Shaping a nanobody against 3-oxoadipate enol-lactonase 2

The target is 3-oxoadipate enol-lactonase 2, an enzyme from Bacillaceae. The site the nanobody covers combines strands, flanking helices and short stretches of loop.

Target sequence: MYYKTLTSPNSTEWVVFFHGFGGNSSIFYKQLKAFRSEYNLLLLDLPGHGKSPYPKGVDLFEYSAEKTMEILKQLNIKTAHFVGVSLGTIIMQEIALRKPTIIKSMVLGGATPKLKKWGEFLCRLSVFYPLRKTLPHMVPYRIFARVLLPKKNHSDSRKAFIKEAYKLSKETYLSWVLAGLNGYTTYDRLKETKNKIPKLYISGSEDHMFLQNTEVYANQEENAAMEIIPKCGHVCNIEESDRFNTLSISFMKKIDKISITA

Starting nanobody: EVQLQASGGGLVQPGGSLRLSCAASGITLSKANVSWYRQAPGKQREVVATIYTFGLPEYQDSVEGRFTISRDMAKNTVYLQMNSLKPEDTAVYFCNALSTFSGGKQYWGQGTQVTVSS

A model of the two together, with the target as the first chain:
């Protein structure tokens, strides 16, 4: 699994970045300056995205979690803050289920615990219909991008994901759509396997597909707080990057202070 | 129904202090991003201080070090302690709650006038 590090002379603390479906590590371009001044950064390309090869015959959530933990071990990173967007937030929670002690805190941007039922139906139609073998994966992906990010103020984030998604193989697209449809099972398991990881959910008020379900799941977690950015869609780290950066860094710095005094 | 009641405004000399209160009903303030806004005559409404759902405050540069936002969970009330007041702080102050329970719906209190006379 491909990764990149950006070190800071001012800190020994690490932040691991987890991108969303159709993206890669470059979608965090609006985070780099603010975060690098405070933290060392680890940027990942999830399986089949960016420079990471697609692994056949694996559970993508498990594989992604295990490869991330291997990278942290190789880099001698004992604990880190995790910052993720969209599908990447599910991977962070899969790591929390497996090894919560390596996670100092989580920032979950535009979390995707569960699609609304009509959105789930559209996703299932796109992968089960016979046309999936004859249609380029970008046909359903462009439809999803417009459904998920319909407004004019979502345009930059929509274009960014469409641009990076052209680099996906059809196999990668289909496998991750199927994996993402089951993201709610990750969150359901978190109810049973509780942890004490401090979590901050950051969602846009215009994240029509995921906001309501994210509120439900975040409210069920004891150590979770939630912030909502007005007039912001699903990809809040791009659409409202200054707010996302301020909220994320403020939260992580508060957690750093608590760790010193405990 | 969510209601926010802002109070504590008044007339004060430069260098004086005031404490504004925003009492909430129908909403739990730990589940809200609460901000104080101010609006001077002929100007746009601007954010002065915010307290995040995770308890950390954020301030506008012009008031940092002079204003303190805090909350009392037992009274379901947010305060703005304003010290070292200046004539440019003269405005109508509003509290705003952005609910994380209602999909980010915003609720506004009535304004309270703060006047700093030179």
């Amino acid at each position: 699994m491909y990764y990149k590090t950006l070190t800071s002379p001012n800190s020994t603390e690490w932040v691991v970045f987890f991108h969303g479906f159709g993206g890669n590590s470059s979608i965090f371009y609006k985070q780099l300056k603010a975060f690098r001044s405070e933290y060392n950064l680890l940027l990942l390309d999830l399986p089949g995205h960016g420079k990471s090869p697609y692994p056949k015959g694996v559970d993508l959530f498990e594989y992604s979690a295990e490869k991330t933990m291997e990278i942290l071990k190789q880099l001698n990173i004992k604990t880190a803050h995790f910052v993720g967007v969209s599908l990447g937030t599910i991977i962070m929670q899969e790591i929390a289920l497996r090894k919560p002690t390596i996670i100092k805190s989580m920032v979950l941007g535009g979390a995707t615990p569960k699609l609304k039922k009509w959105g789930e139906f559209l996703c299932r139609l796109s992968v089960f219909y016979p046309l999936r073998k004859t249609l380029p994966h970008m046909v359903p992906y462009r439809i999803f991008a417009r459904v998920l990010l319909p407004k004019k103020n979502h345009s930059d984030s929509r274009k960014a994901f469409i641009k990076e998604a052209y680099k996906l193989s059809k196999e990668t697209y289909l496998s991750w759509v199927l994996a993402g449809l089951n993201g709610y099972t990750t969150y359901d398991r978190l109810k049973e396997t509780k942890n004490k990881i401090p979590k901050l959910y950051i969602s846009g008020s215009e994240d029509h597909m995921f906001l309501q379900n994210t509120e439900v799941y975040a409210n069920q977690e004891e150590n979770a707080a939630m912030e909502i950015i007005p007039k912001c869609g699903h990809v809040c780290n791009i659409e409202e990057s200054d707010r996302f950066n301020t909220l994320s860094i403020s939260f992580m710095k508060k957690i750093d202070k608590i760790s010193i005094t405990a | 129904e969510v209601q926010l009641q802002a109070s504590g405004g008044g007339l004060v000399q430069p260098g004086g202090s005031l404490r504004l209160s925003c009492a909430a009903s129908g909403i739990t303030l730990s589940k809200a991003n609460v901000s104080w806004y101010r609006q001077a005559p002929g100007k746009q409404r601007e954010v002065v201080a915010t307290i995040y759902t995770f308890g950390l405050p954020e301030y506008q540069d012009s008031v940092e070090g002079r204003f303190t936002i805090s909350r009392d969970m037992a009274k379901n009330t947010v305060y703005l302690q304003m010290n070292s007041l200046k004539p440019e702080d003269t405005a109508v102050y509003f509290c705003n709650a952005l609910s994380t329970f209602s999909g980010g719906k915003q609720y506004w209190g009535q304004g309270t006038q703060v006047t700093v006379s030179s």

Numbering runs sequentially along each chain, not by an antibody scheme. The site includes the target's strand from Ala225 to Ile228 and helical surfaces around Glu215 and Ser250. Every structure and outcome here reflects a prediction model's picture of the interface, not an experiment. The starting nanobody is the first lead.

What does L56F+T100S do, with one replacement in CDR2 and one in CDR3?

It outperforms the start in silico and becomes the current lead. The binder's Phe56 keeps leucine's contact with target Ser250 and also reaches Lys254. Ser100 stays against target Met226 but gives up Ile228, while binder Thr53 gains packing with Met226. The ring's longer reach may help, though neither replacement is tested alone.

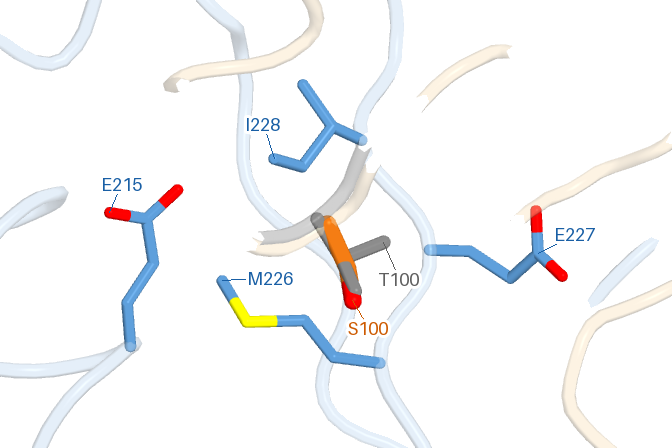
T100S, with the old side chain gray, the new one orange, and target Glu215, Met226, Glu227 and Ile228 blue. Only one of the repeated predictions is pictured each time, with dashes for its possible hydrogen bonds; the description keeps to bonds found in a majority of the models.

How does N33D+E58V+G104F fare, changing all three CDRs?

This variant underperforms and is dropped. Asn33 hydrogen-bonds to target Glu227, whereas Asp33 puts a like charge beside it and pairs with target Arg243, whose salt bridge to binder Glu58 is gone. Phe104 gains packing against target Ser205, Ile228 and Pro230, but binder Leu98 loses the latter two. Charge repulsion and displaced packing are both plausible costs.

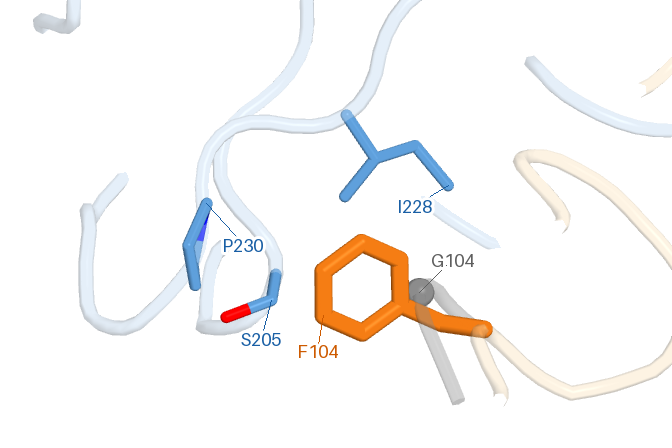
G104F beside target Ser205, Ile228 and Pro230.

What happens with L98K+G103F in CDR3?

It falls far below the current lead in silico. In the lead, Leu98 rests on target Ile228 and Pro230, and the Gly103 backbone hydrogen-bonds to target Glu215. The variant cannot be placed reliably, so a mismatch between charged lysine and that nonpolar patch is only an inference.

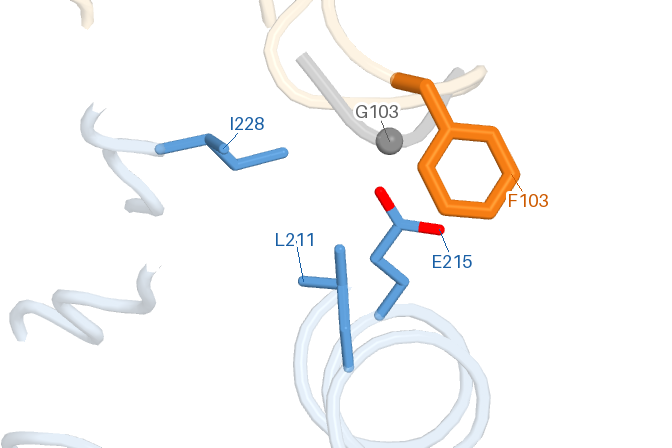
G103F near target Leu211, Glu215 and Ile228.

Where does N33Y+Y52R+F56L, spanning CDR1 and CDR2, leave the design?

It underperforms by a wide margin, and the lead stands. No dependable complex emerges. In the lead, Asn33 and Tyr52 both meet target Glu227, and Tyr52 also covers Leu247, so added bulk or charge may fit poorly there. Leu56 restores a starting residue that did not reach target Lys254.

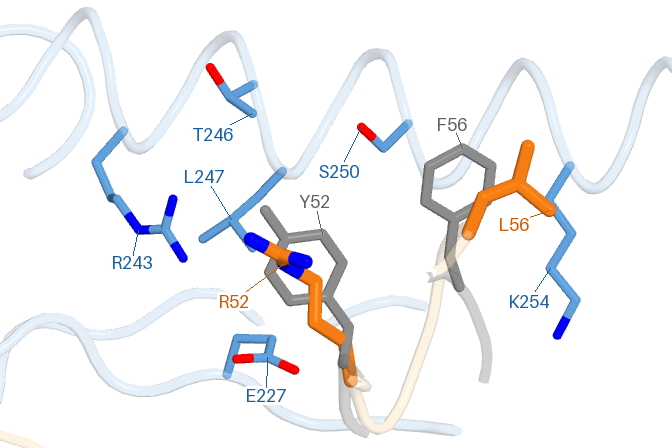
Y52R and F56L laid onto the lead's pose, with target Glu227, Arg243, Leu247, Ser250 and Lys254.

What about Y52F alone, which removes a hydroxyl from CDR2?

The variant outperforms the current lead in silico and takes its place. Tyr52 lies against target Glu227 and Leu247, while Phe52 lies against Leu247 and Ser250. The hydroxyl is evidently dispensable, and a plain ring probably settles more comfortably on the helix.

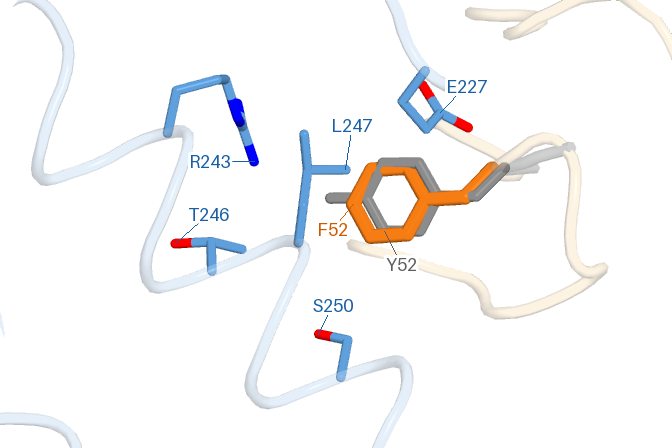
Y52F among target Glu227, Arg243, Thr246, Leu247 and Ser250.

And T53S, which removes a methyl group next door?

The predicted loss is large, so threonine stays. Thr53 hydrogen-bonds to the backbone of target Met226, bonds to Glu227 through both side chain and backbone, and presses against it too. Serine keeps the hydroxyl yet yields no trustworthy pose. The methyl may fill space and hold the hydroxyl in the orientation the strand needs.

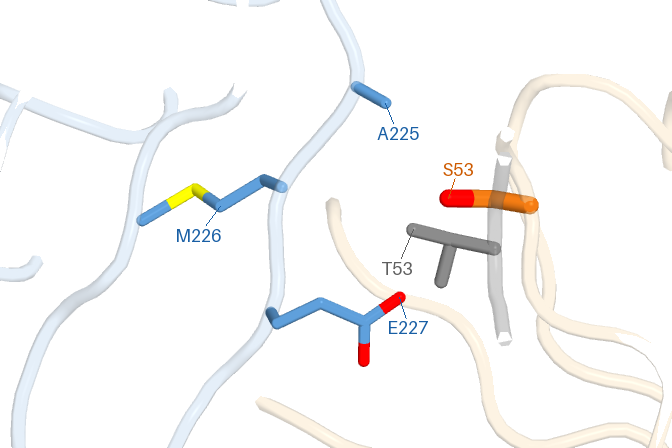
T53S against target Ala225, Met226 and Glu227.

How does CDR3 respond to S100V+G103Y?

The pair outperforms in silico and is carried forward. Val100 touches target Met226 as serine does, now with a nonpolar side chain. Tyr103 trades glycine's backbone hydrogen bond to target Glu215 for packing across Leu211, Gln212 and Glu215. That broader coverage could explain the gain, although valine may contribute.

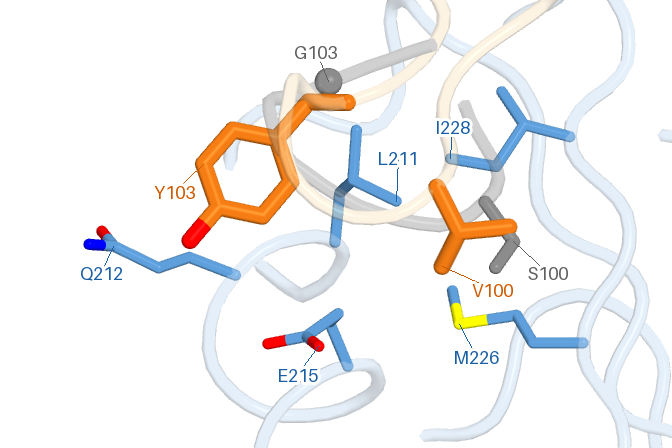
S100V and G103Y with target Leu211, Gln212, Glu215, Met226 and Ile228.

What comes of F52D+T53P in CDR2?

It underperforms heavily, with no reliable placement, and is set aside. Aspartate puts a charge in place of the ring on target Leu247 and Ser250. Proline has neither the hydroxyl nor the backbone NH of Thr53, so it probably disrupts hydrogen bonding to the target strand.

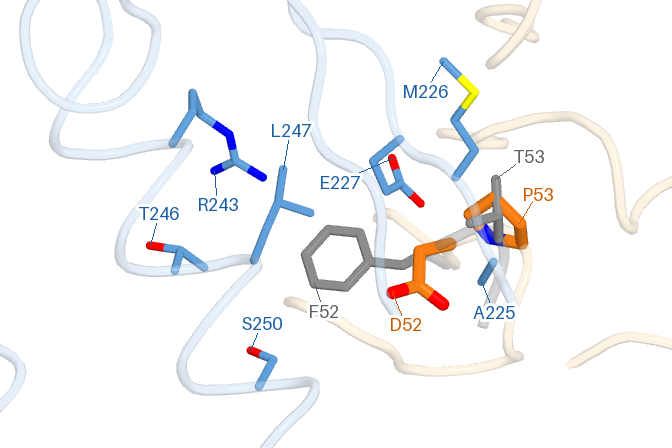
F52D and T53P overlaid on the lead's pose, near target Met226, Glu227, Leu247 and Ser250.

How does G55N+F56M+F101Q compare, altering CDR2 and CDR3?

It outperforms in silico, giving a new lead. Asn55 makes no lasting contact where glycine grazes target Lys254, and Met56 keeps Lys254 but lets go of Ser250. Gln101 only brushes target Glu215, whereas Phe101 rests on Glu215 and Asn219. These losses do not explain the gain. Elsewhere, however, binder Phe54 picks up target Leu247 and Val100 picks up Ile228, suggesting that the loops seat better.

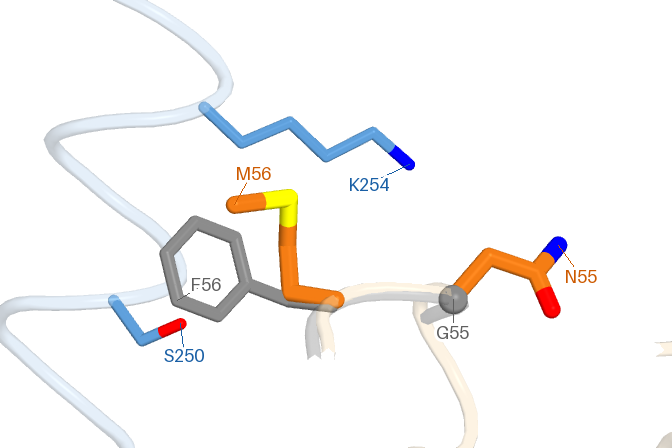
G55N and F56M beside target Ser250 and Lys254.

What is the effect of N33S in CDR1?

It roughly matches the current lead, which keeps Asn33. Serine gives up the hydrogen bond to target Glu227 and hardly reaches that residue, while binder Phe52 slips off target Ser250. The bond apparently adds little in this setting.

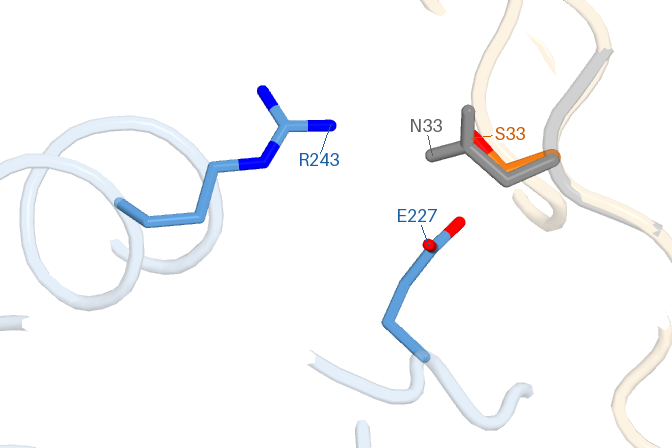
N33S with target Glu227 and Arg243.

What follows from F54H+Y103S+G104V, across CDR2 and CDR3?

The variant underperforms sharply and is not kept. Its position on the target is uncertain. In the lead, Phe54 nestles among target Leu200, Glu227, Leu247, Ser250 and Phe251, a largely hydrophobic pocket that may suit polar histidine less well. Ser103 also removes the ring covering target Leu211, and Val104 restricts a flexible glycine position.

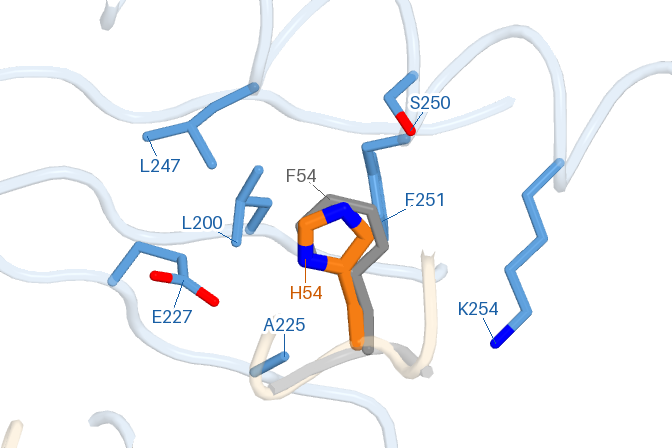
F54H superimposed on the lead's pose, among target Leu200, Glu227, Leu247 and Phe251.

How does CDR2 take F52W+F54W+M56D?

It ranks far beneath the current lead in silico, and no convincing complex forms. Tryptophans may be too large for the spaces both phenylalanines fill around target Leu247. Asp56 could in principle pair with target Lys254, where methionine rests, but nothing shows that it does.

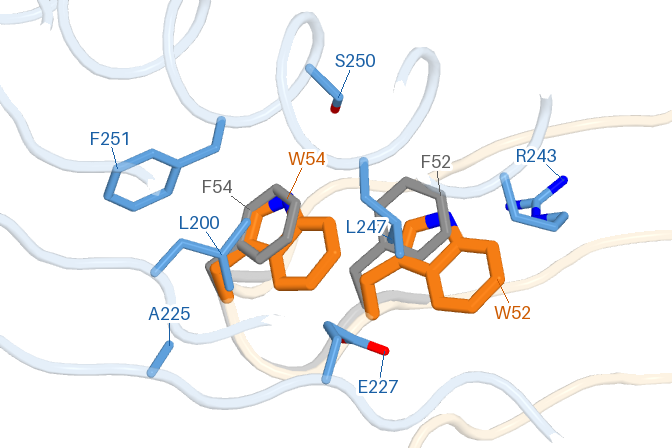
F52W and F54W laid onto the lead's pose, with target Leu200, Arg243, Leu247 and Phe251.

What does F54D+Q106F bring to CDR2 and CDR3?

It brings a steep predicted decline, leaving the lead unchanged. The pose is unresolved. Since binder Gln106 only skims target Pro230, the likelier cause is Asp54, which would bury a charge near target Leu200 and Phe251 while leaving the ring's space unfilled.

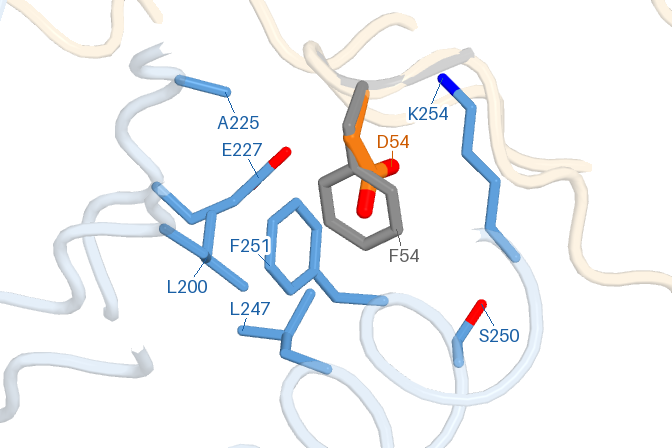
F54D overlaid on the lead's pose, near target Leu200, Glu227, Leu247 and Phe251.

What happens with V100G alone in CDR3?

This variant greatly underperforms, so valine is retained. Val100 sits on target Met226 and Ile228, while glycine merely grazes Glu215 and Ile228. Farther away, binder Lys31 loses its hydrogen bond to target Asn219, Phe52 loses Ser250, and Phe54 loses Leu247. A side chain here seems to help position all three loops.

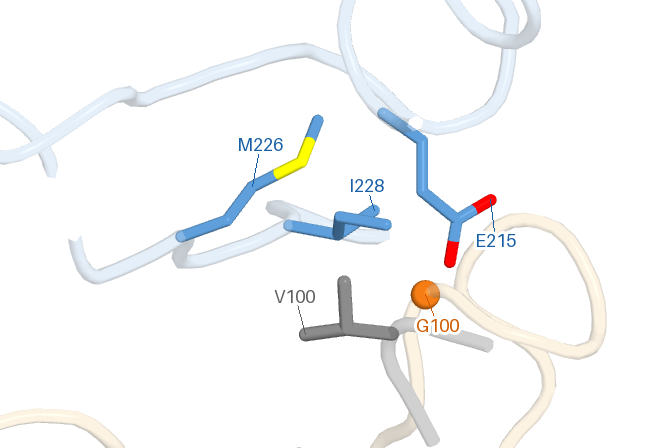
V100G beside target Glu215, Met226 and Ile228.

How does M56G+E58M perform in CDR2?

It trails the current lead by a long way in silico, without a credible pose. Glycine removes the side chain lying against target Lys254, and neutral methionine cannot reproduce Glu58's salt bridge to target Arg243. Either loss, or both, could be responsible.

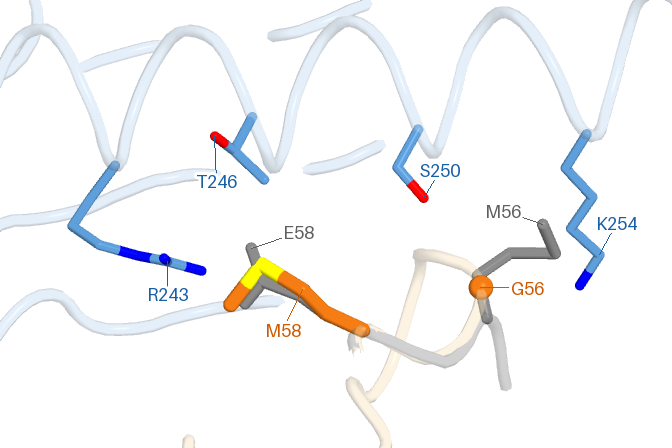
M56G and E58M placed on the lead's pose, with target Arg243, Thr246, Ser250 and Lys254.

Which design comes out best overall?

It carries Y52F+G55N+L56M+T100V+F101Q+G103Y relative to the start, which it far outperforms in silico, and its interface is predicted with confidence.

Final nanobody: EVQLQASGGGLVQPGGSLRLSCAASGITLSKANVSWYRQAPGKQREVVATIFTFNMPEYQDSVEGRFTISRDMAKNTVYLQMNSLKPEDTAVYFCNALSVQSYGKQYWGQGTQVTVSS

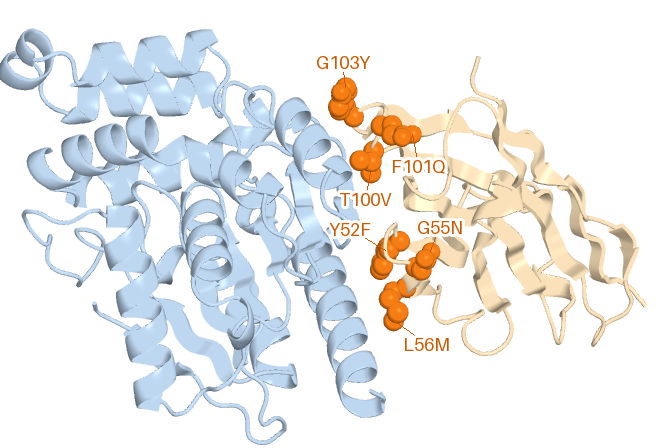
The final complex, with the target pale blue, the binder pale orange, and side chains that differ from the start as orange spheres.

What does this target want from a binder?

Along the target strand from Met226 to Ile228, the predictions favor compact, branched side chains: binder Thr53 for hydrogen bonding and Val100 for packing. Trimming either one alone is very costly. Around target Leu247 and Phe251 they favor phenylalanine at binder positions 52 and 54, although only position 52 is tested alone.

The favored design also sets Leu98 on target Ile228 and Pro230, Tyr103 across the helix bearing Glu215, Met56 against Lys254, and acidic Glu58 opposite Arg243. Support for these comes from combined replacements. Binder position 33 accepts asparagine or serine, both small and neutral.

The predictions argue against charges on the hydrophobic patches, an acid beside target Glu227, paired tryptophans at binder positions 52 and 54, and loss of Glu58, though each of these appears only alongside other replacements.